The target is a putative bacterial pre-16S rRNA nuclease: MEEKRILAIDYGSKRIGIAITDPLNMFAYPLTTLSNDSRFFENLKKIIDDYHVIKIIVGTPLKESGESSITSLAVEKFVEELKKKINLPIELIDERYSSEIAKQRIIESVKSKKRRRDKSLIDKNAAAVILEDYMKSL

The starting binder is a nanobody (VHH): DVQLVESGGGLVQPGGSLRLSCVASGFTFSLVDMGWVRQAPGKGLEWVSEINTDGSAEYADSVKGRFAISRDNAKNTLYLQMNRLKPEDTAVYYCARGEMLYGFIGYAGQGTQVTVSS

Folding the sequences together gives this model.
Amino acid sequence: MEEKRILAIDYGSKRIGIAITDPLNMFAYPLTTLSNDSRFFENLKKIIDDYHVIKIIVGTPLKESGESSITSLAVEKFVEELKKKINLPIELIDERYSSEIAKQRIIESVKSKKRRRDKSLIDKNAAAVILEDYMKSL
Amino acid sequence: DVQLVESGGGLVQPGGSLRLSCVASGFTFSLVDMGWVRQAPGKGLEWVSEINTDGSAEYADSVKGRFAISRDNAKNTLYLQMNRLKPEDTAVYYCARGEMLYGFIGYAGQGTQVTVSS
């Protein structure tokens, strides 16, 4: 059975949060957090293959008015590298306007976890909010 | 194709111990969270435990202090050590990959039966 999923990335300088849709692309779930190191793209390709990913969404922390921050430049460089290494559609989503409904749904979906000391859970929850927001805009 | 093969269940007296194993294939085990869910007779699925890729673990309140989850990424194997077992732990136990832990069941194996009775 083929499952064609959408994957979201919350970029960070040390850790990169990953979220994924269900097989019907109706809900977003936190998946994992990957280290931002020399093996990141190798590991991302494995996830893309394992989950049959057909599209990637990357969250941006920035609107045009904040264009020159160090963080936005790092995301731009990351996206350029991603486009070189991954042959999939890549779309950017502005994180500043995440919907409250998407945030609440993600909180409910991870309610069973103890998140207070798990930084990897924080990163992948942010990626799930980005993905939920994107799915709503379709 | 994703395969999750659970084993290690059986019949045990209250207070006893069992160690469950789950051998995974068809995906990159080390890159995703893994966990255990269970289904008691006539009941829905219950989340039991989860272990993240960094080794940190979480447990349902009903099993805290009695169960210990672990993983061996070199063997693509997930474990659940179950101690001080109670009759209410009787269930079919299923290994679960990442997204299945949030209420979606796409890749559950056959499970392994745990029966706790005197």
């Amino acid at each position: 059975m083929e499952e064609k999923r959408i994957l979201a990335i919350d970029y960070g300088s040390k850790r990169i949060g990953i979220a994924i849709t269900d097989p019907l692309n109706m809900f977003a779930y936190p998946l994992t957090t990957l280290s931002n190191d020399s093996r990141f793209f190798e590991n991302l390709k494995k996830i893309i293959d394992d989950y049959h990913v057909i599209k990637i969404i990357v969250g941006t922390p920035l609107k045009e008015s904040g264009e020159s921050s160090i963080t936005s430049l790092a995301v731009e460089k990351f996206v350029e590298e991603l486009k070189k290494k991954i042959n999939l559609p890549i779309e950017l989503i502005d994180e500043r306007y995440s919907s409250e409904i998407a945030k609440q749904r993600i909180i409910e979906s991870v309610k069973s976890k103890k998140r207070r000391r798990d930084k990897s859970l924080i990163d992948k929850n942010a990626a799930a909010v980005i993905l939920e927001d994107y799915m709503k805009s379709l | 194709d994703v395969q999750l093969v659970e084993s290690g269940g059986g019949l045990v007296q209250p207070g006893g111990s069992l160690r469950l194993s789950c051998v995974a294939s068809g995906f990159t085990f080390s890159l995703v969270d893994m966990g255990w869910v269970r289904q008691a007779p006539g009941k829905g699925l219950e989340w039991v435990s989860e272990i993240n890729t960094d080794g940190s673990a979480e447990y349902a309140d009903s099993v805290k202090g009695r169960f210990a989850i672990s993983r061996d990424n070199a063997k693509n194997t997930l474990y659940l050590q179950m101690n001080r077992l109670k009759p209410e732990d009787t269930a079919v136990y299923y290994c679960a990959r990442g997204e299945m832990l949030y209420g979606f069941i796409g890749y559950a194996g056959q499970g392994t039966q745990v029966t706790v009775s005197s």

The site centers on a target strand running from Y29 to S35. Nearby are I20 and R5, also in strands, a helical face bearing N43, K46, I47, D50 and Y51, and a charged patch of R115, D118 and K124. The nanobody's first binding loop, CDR1, lies against the helical face, while CDR3 reaches target Y51, Y29 and P30.

Numbering is sequential along each chain and follows no antibody scheme. All structures and binding effects are computed, not measured, and may be mistaken. Each mutant is compared with its parent, the best design up to that point.

## E58N/S104F

E58N/S104F written in the order of old and new residues is E58N/F104S, and this mutant is a better predicted binder that becomes the parent. Neither original side chain has a steady partner. Now N58, at the end of CDR2, rests against target R115, and S104 in CDR3 meets target Y29. Binder T53 also gains a hydrogen bond to the backbone of target T33, and binder Y102 reaches target K124. Smaller, neutral side chains may let the loops settle closer, though neither replacement can be credited alone.

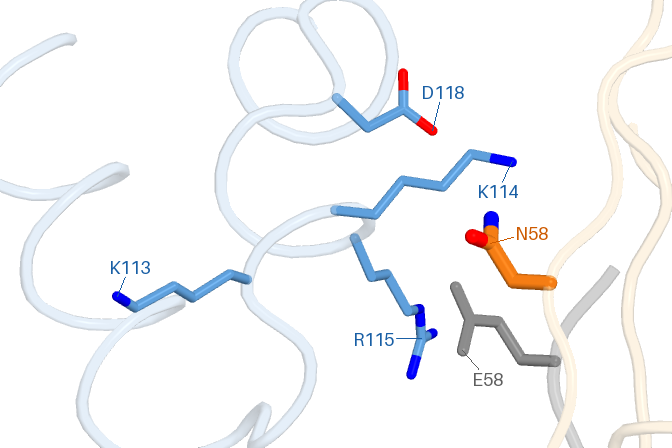
E58N is shown near target R115 and D118, with the old side chain gray, the new one orange and the target's residues blue. Throughout, dashed lines are the polar contacts of just the one model drawn; only those that persist from model to model count as bonds in the text.

## L31I/E99F

L31I/E99F is predicted to destabilize the complex severely. In the parent, binder L31 nestles among target N43, K46 and I47 and makes a backbone hydrogen bond to target T32, while binder E99 hydrogen-bonds to target Y51. The mutant cannot be placed reliably. Isoleucine branches closer to the backbone and phenylalanine lacks the carboxylate, so either could be responsible.

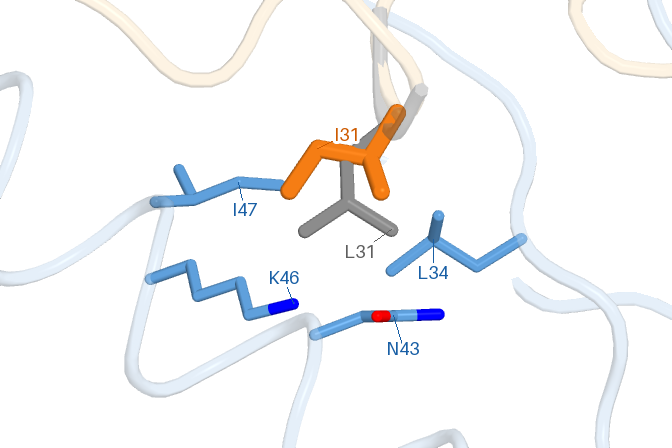
L31I is shown with target L34, N43, K46 and I47.

## F27Y

F27Y leaves predicted binding about the same and is not kept. Either ring at this CDR1 position lies against target D50, and the added hydroxyl finds no evident partner.

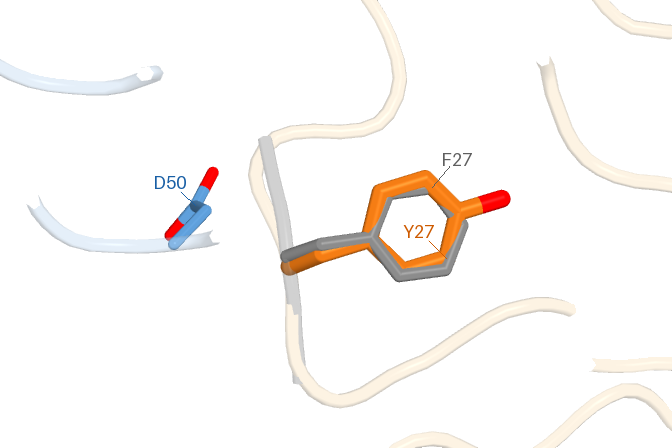
F27Y is shown beside target D50.

## T53Q

The CDR2 replacement T53Q is computed to be neutral, so threonine stays. Glutamine preserves the hydrogen bond to the backbone of target T33, suggesting that polar side chains of different lengths can serve. Binder Y102 loses its packing against target K124 with no clear net cost.

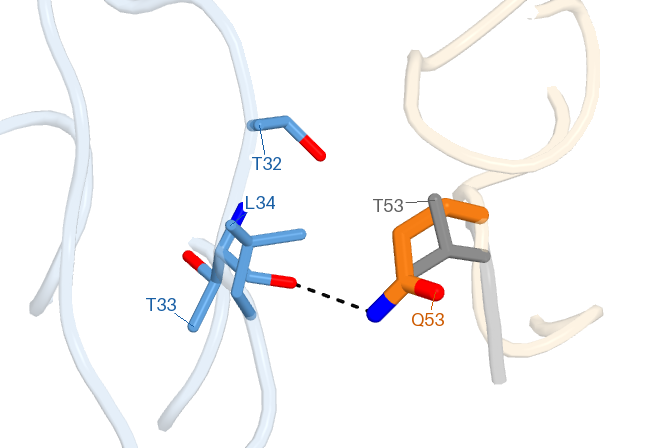
T53Q is shown with target T32, T33 and L34.

## Y102V

Y102V is a poorer predicted binder. The parent's CDR3 tyrosine lies against target P30 and K124 and hydrogen-bonds to the lysine. The mutant's position is uncertain, but valine has no hydroxyl and is probably too short to span both residues.

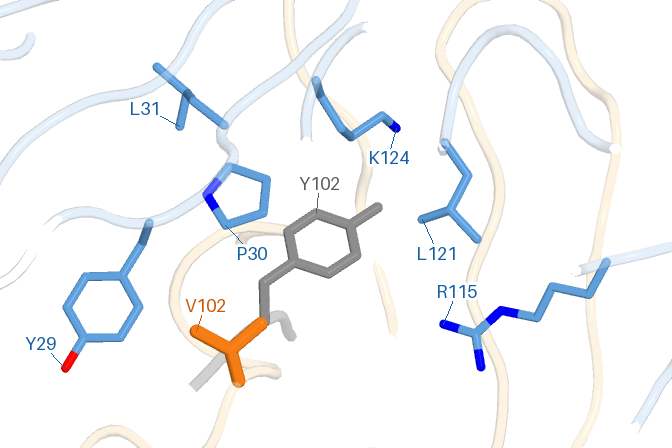
Y102V is laid onto the parent's pose near target Y29, P30 and K124.

## E99I/G103L

Together, the CDR3 replacements E99I/G103L are computed to be strongly unfavorable. Isoleucine cannot supply the glutamate's hydrogen bond to target Y51, and leucine adds bulk where glycine only grazes target Y29. With no dependable model of the complex, lost bonding and crowding cannot be told apart.

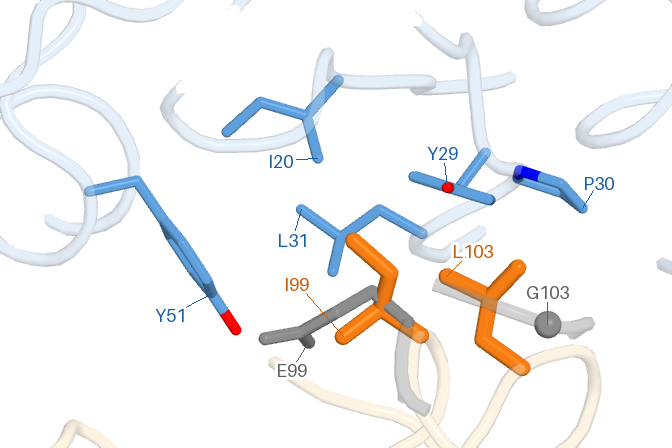
E99I/G103L is shown with target I20, Y29, P30, L31 and Y51.

## E99A

E99A is a far poorer predicted binder. Alanine removes the group that bonds to target Y51, and no convincing bound arrangement emerges. Since this single replacement adds no bulk, the glutamate itself appears important, and its loss could suffice to explain both earlier double mutants involving this position.

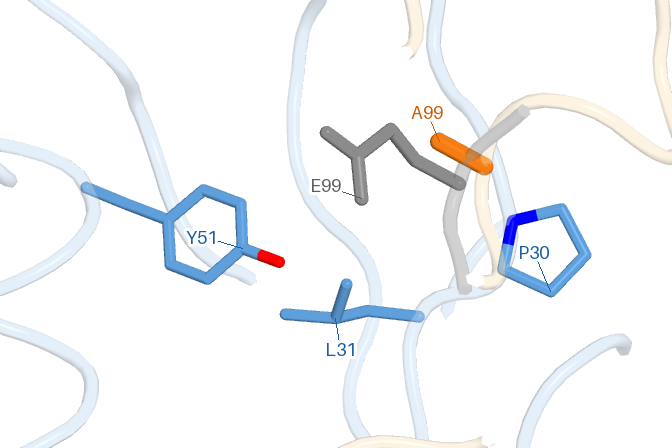
E99A is overlaid on the parent's pose beside target P30, L31 and Y51.

## E50D

E50D has little effect on predicted stability and is not carried forward. At the start of CDR2, either acid forms a salt bridge with target R115, so the pairing seems to tolerate a shorter side chain. Binder T53 does lose its hydrogen bond to the target T33 backbone.

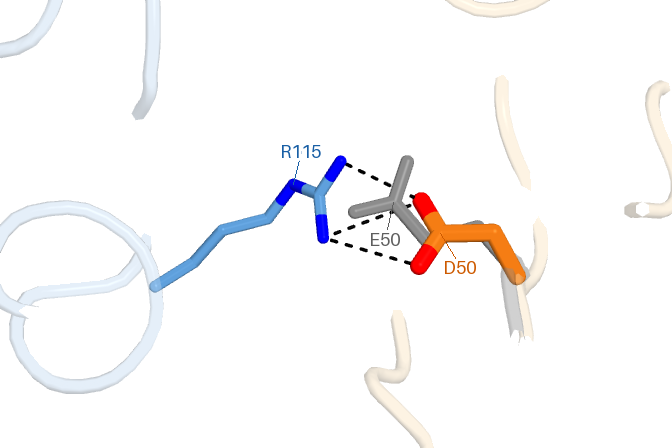
E50D is shown with target R115.

## L31S/N58E

A large destabilization is predicted for L31S/N58E. Serine offers little of the nonpolar surface that leucine presents to target N43, K46 and I47. Position 58 trades an asparagine touching target R115 for the original glutamate, which had no steady contact in the starting design. Both losses are plausible causes, but the mutant's geometry is unresolved.

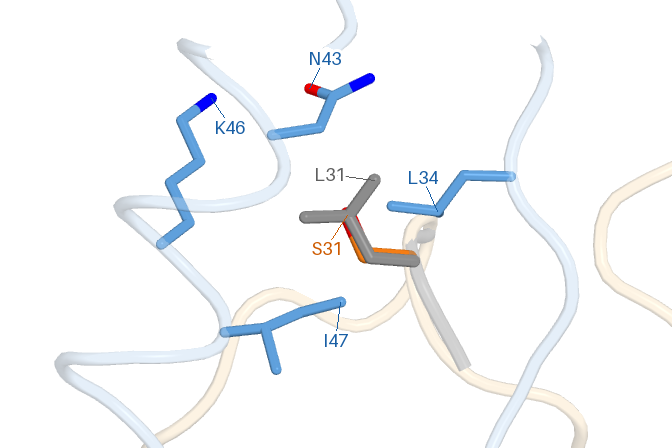
L31S is laid onto the parent's pose among target L34, N43, K46 and I47.

## Y102G/G103P

Y102G/G103P is computed to be unfavorable. It removes the ring that meets target P30 and K124 and puts rigid proline in place of the glycine near target Y29. CDR3 may change shape as well as lose contacts, although the model is too uncertain to show this.

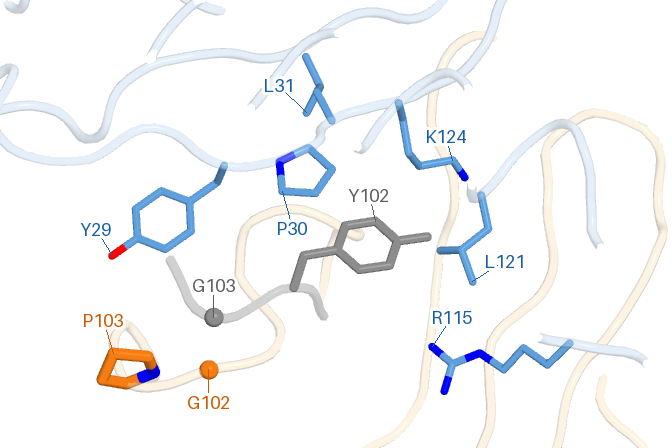
Y102G/G103P is superimposed on the parent's pose near target Y29, P30 and K124.

## G103P/S104F

The mutant G103P/S104F is a poorer predicted binder. In the parent, G103 brushes target Y29 and S104 sits against it. The mutant has no reliable placement. A restricted backbone or the returning phenyl ring could disturb this close approach, and the pair does not separate the two effects.

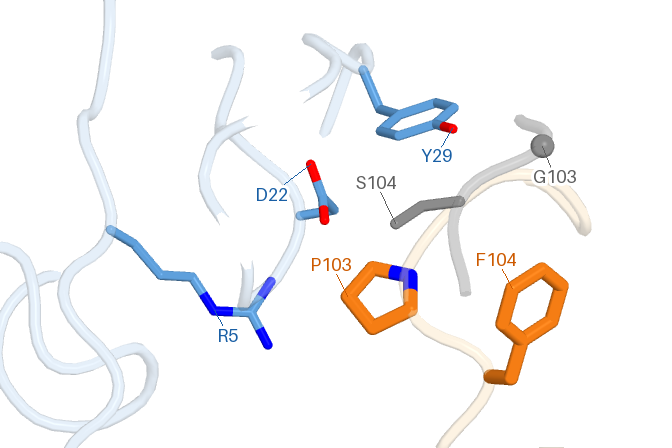
G103P/S104F is laid onto the parent's pose with target R5, D22 and Y29.

## E99D

E99D is predicted to destabilize the complex, though less severely than E99A. Aspartate keeps the charge but is one methylene shorter than the glutamate that bonds to target Y51. Its contacts cannot be assigned with confidence, yet the series suggests that both charge and reach matter.

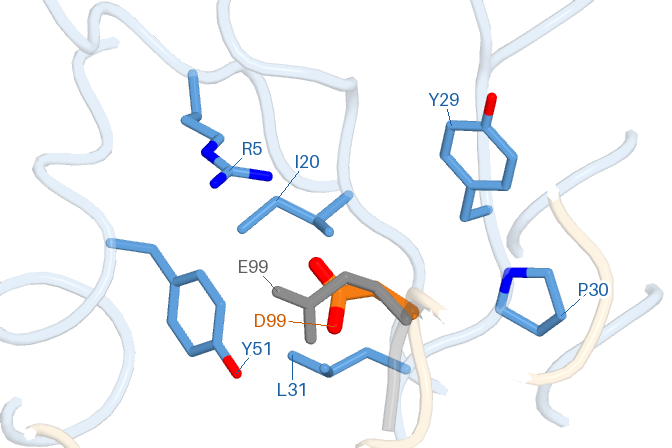
E99D is shown with target R5, I20, Y29, L31 and Y51.

## V32I

V32I is computed to be favorable and joins the parent. Valine at this CDR1 position only skims target T32 and Y51, whereas isoleucine fits against target L31 and Y51. The extra carbon probably fills space beside these largely nonpolar side chains.

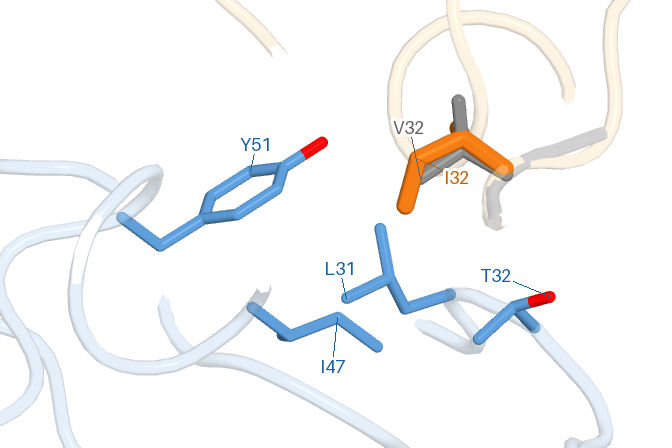
V32I is shown with target L31, T32, I47 and Y51.

## D54E

D54E is predicted to stabilize the complex greatly and is carried forward. The CDR2 aspartate has no steady partner, and glutamate makes only glancing contact with target S35, too little to explain the result.

Larger changes occur elsewhere. Binder D33 gains packing and a hydrogen bond with target T32. Binder E50 switches its salt bridge from target R115 to K124 and no longer lies near the like charge of target D118, while binder N52 loses a hydrogen bond to D118. The benefit may come from this rearranged polar network.

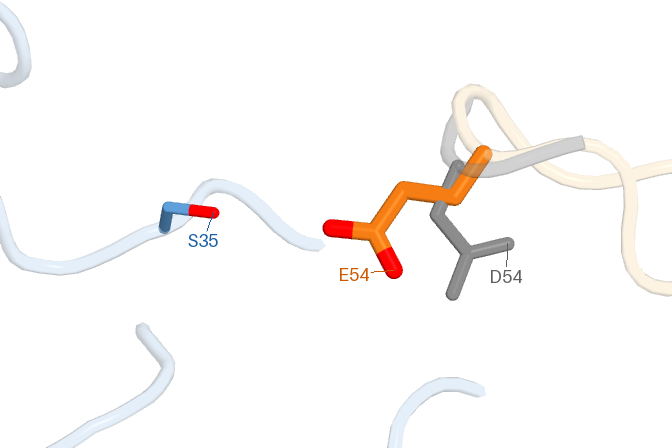
D54E is shown beside target S35.

## L31H

L31H yields a much poorer predicted binder. Histidine touches and hydrogen-bonds to target N43, but gives up leucine's contacts with target K46 and I47 and its backbone bond to target T32. A new polar bond apparently cannot make up for a well-fitting aliphatic side chain.

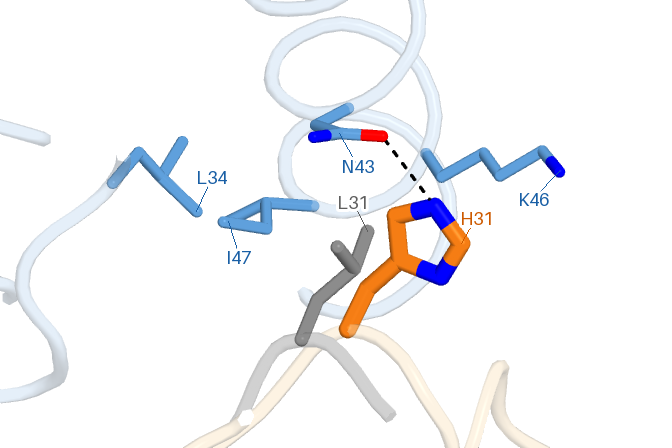
L31H is shown among target L34, N43, K46 and I47.

## G98A/S104G

G98A/S104G is computed to be unfavorable, and the parent stands. Alanine 98 presses against target L31, where glycine only brushes P30 and L31, and binder I32 gains contact with target Y51. However, position 104 keeps just a faint contact with target Y29, and binder E99 loses its packing against target I20. The methyl may displace E99, or losing serine may loosen the loop.

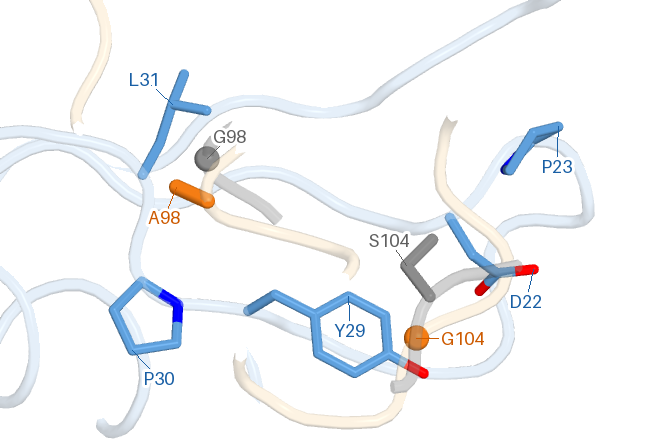
G98A/S104G is shown with target D22, P23, Y29, P30 and L31.

## The resulting interface

The best design carries V32I/D54E/E58N/F104S and is a far better predicted binder than the start, with a confidently modelled interface.

Its sequence is: DVQLVESGGGLVQPGGSLRLSCVASGFTFSLIDMGWVRQAPGKGLEWVSEINTEGSANYADSVKGRFAISRDNAKNTLYLQMNRLKPEDTAVYYCARGEMLYGSIGYAGQGTQVTVSS

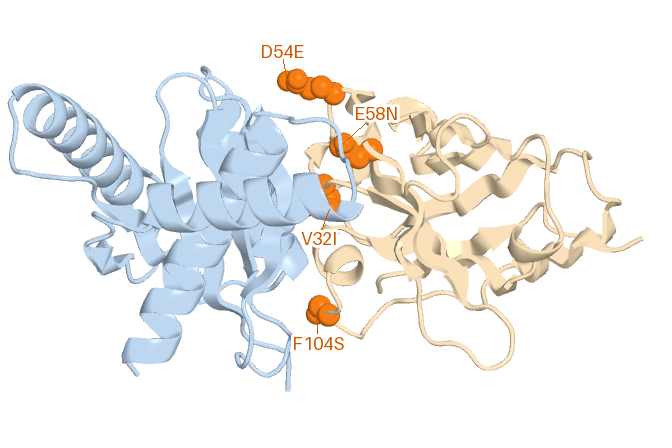
The final complex is shown with the target pale blue, the binder pale orange and the side chains that differ from the start as orange spheres.

In CDR1, the predictions favor closely fitted aliphatic side chains: leucine at binder position 31 against target N43, K46 and I47, and isoleucine at 32 against target L31 and I47. Binder T28 hydrogen-bonds to target D50, and either phenylalanine or tyrosine serves at 27.

In CDR3, they favor glutamate at 99, which in the final model bonds to target Y51, pairs with target R5 and lies along target I20, Y29 and L31. Tyrosine at 102 spans target Y29, P30 and K124. Glycines at 98 and 103 and serine at 104 are preferred too, although the evidence, as for N58, comes only from paired replacements.

Around target K124, the favored arrangement has salt bridges from binder D33 and E50, with glutamate at 54 apparently helping indirectly. The predictions argue against shortening or neutralizing binder E99, putting a polar side chain such as histidine at 31 or removing the ring at 102, and more tentatively against adding bulk or rigidity at 103 and 104.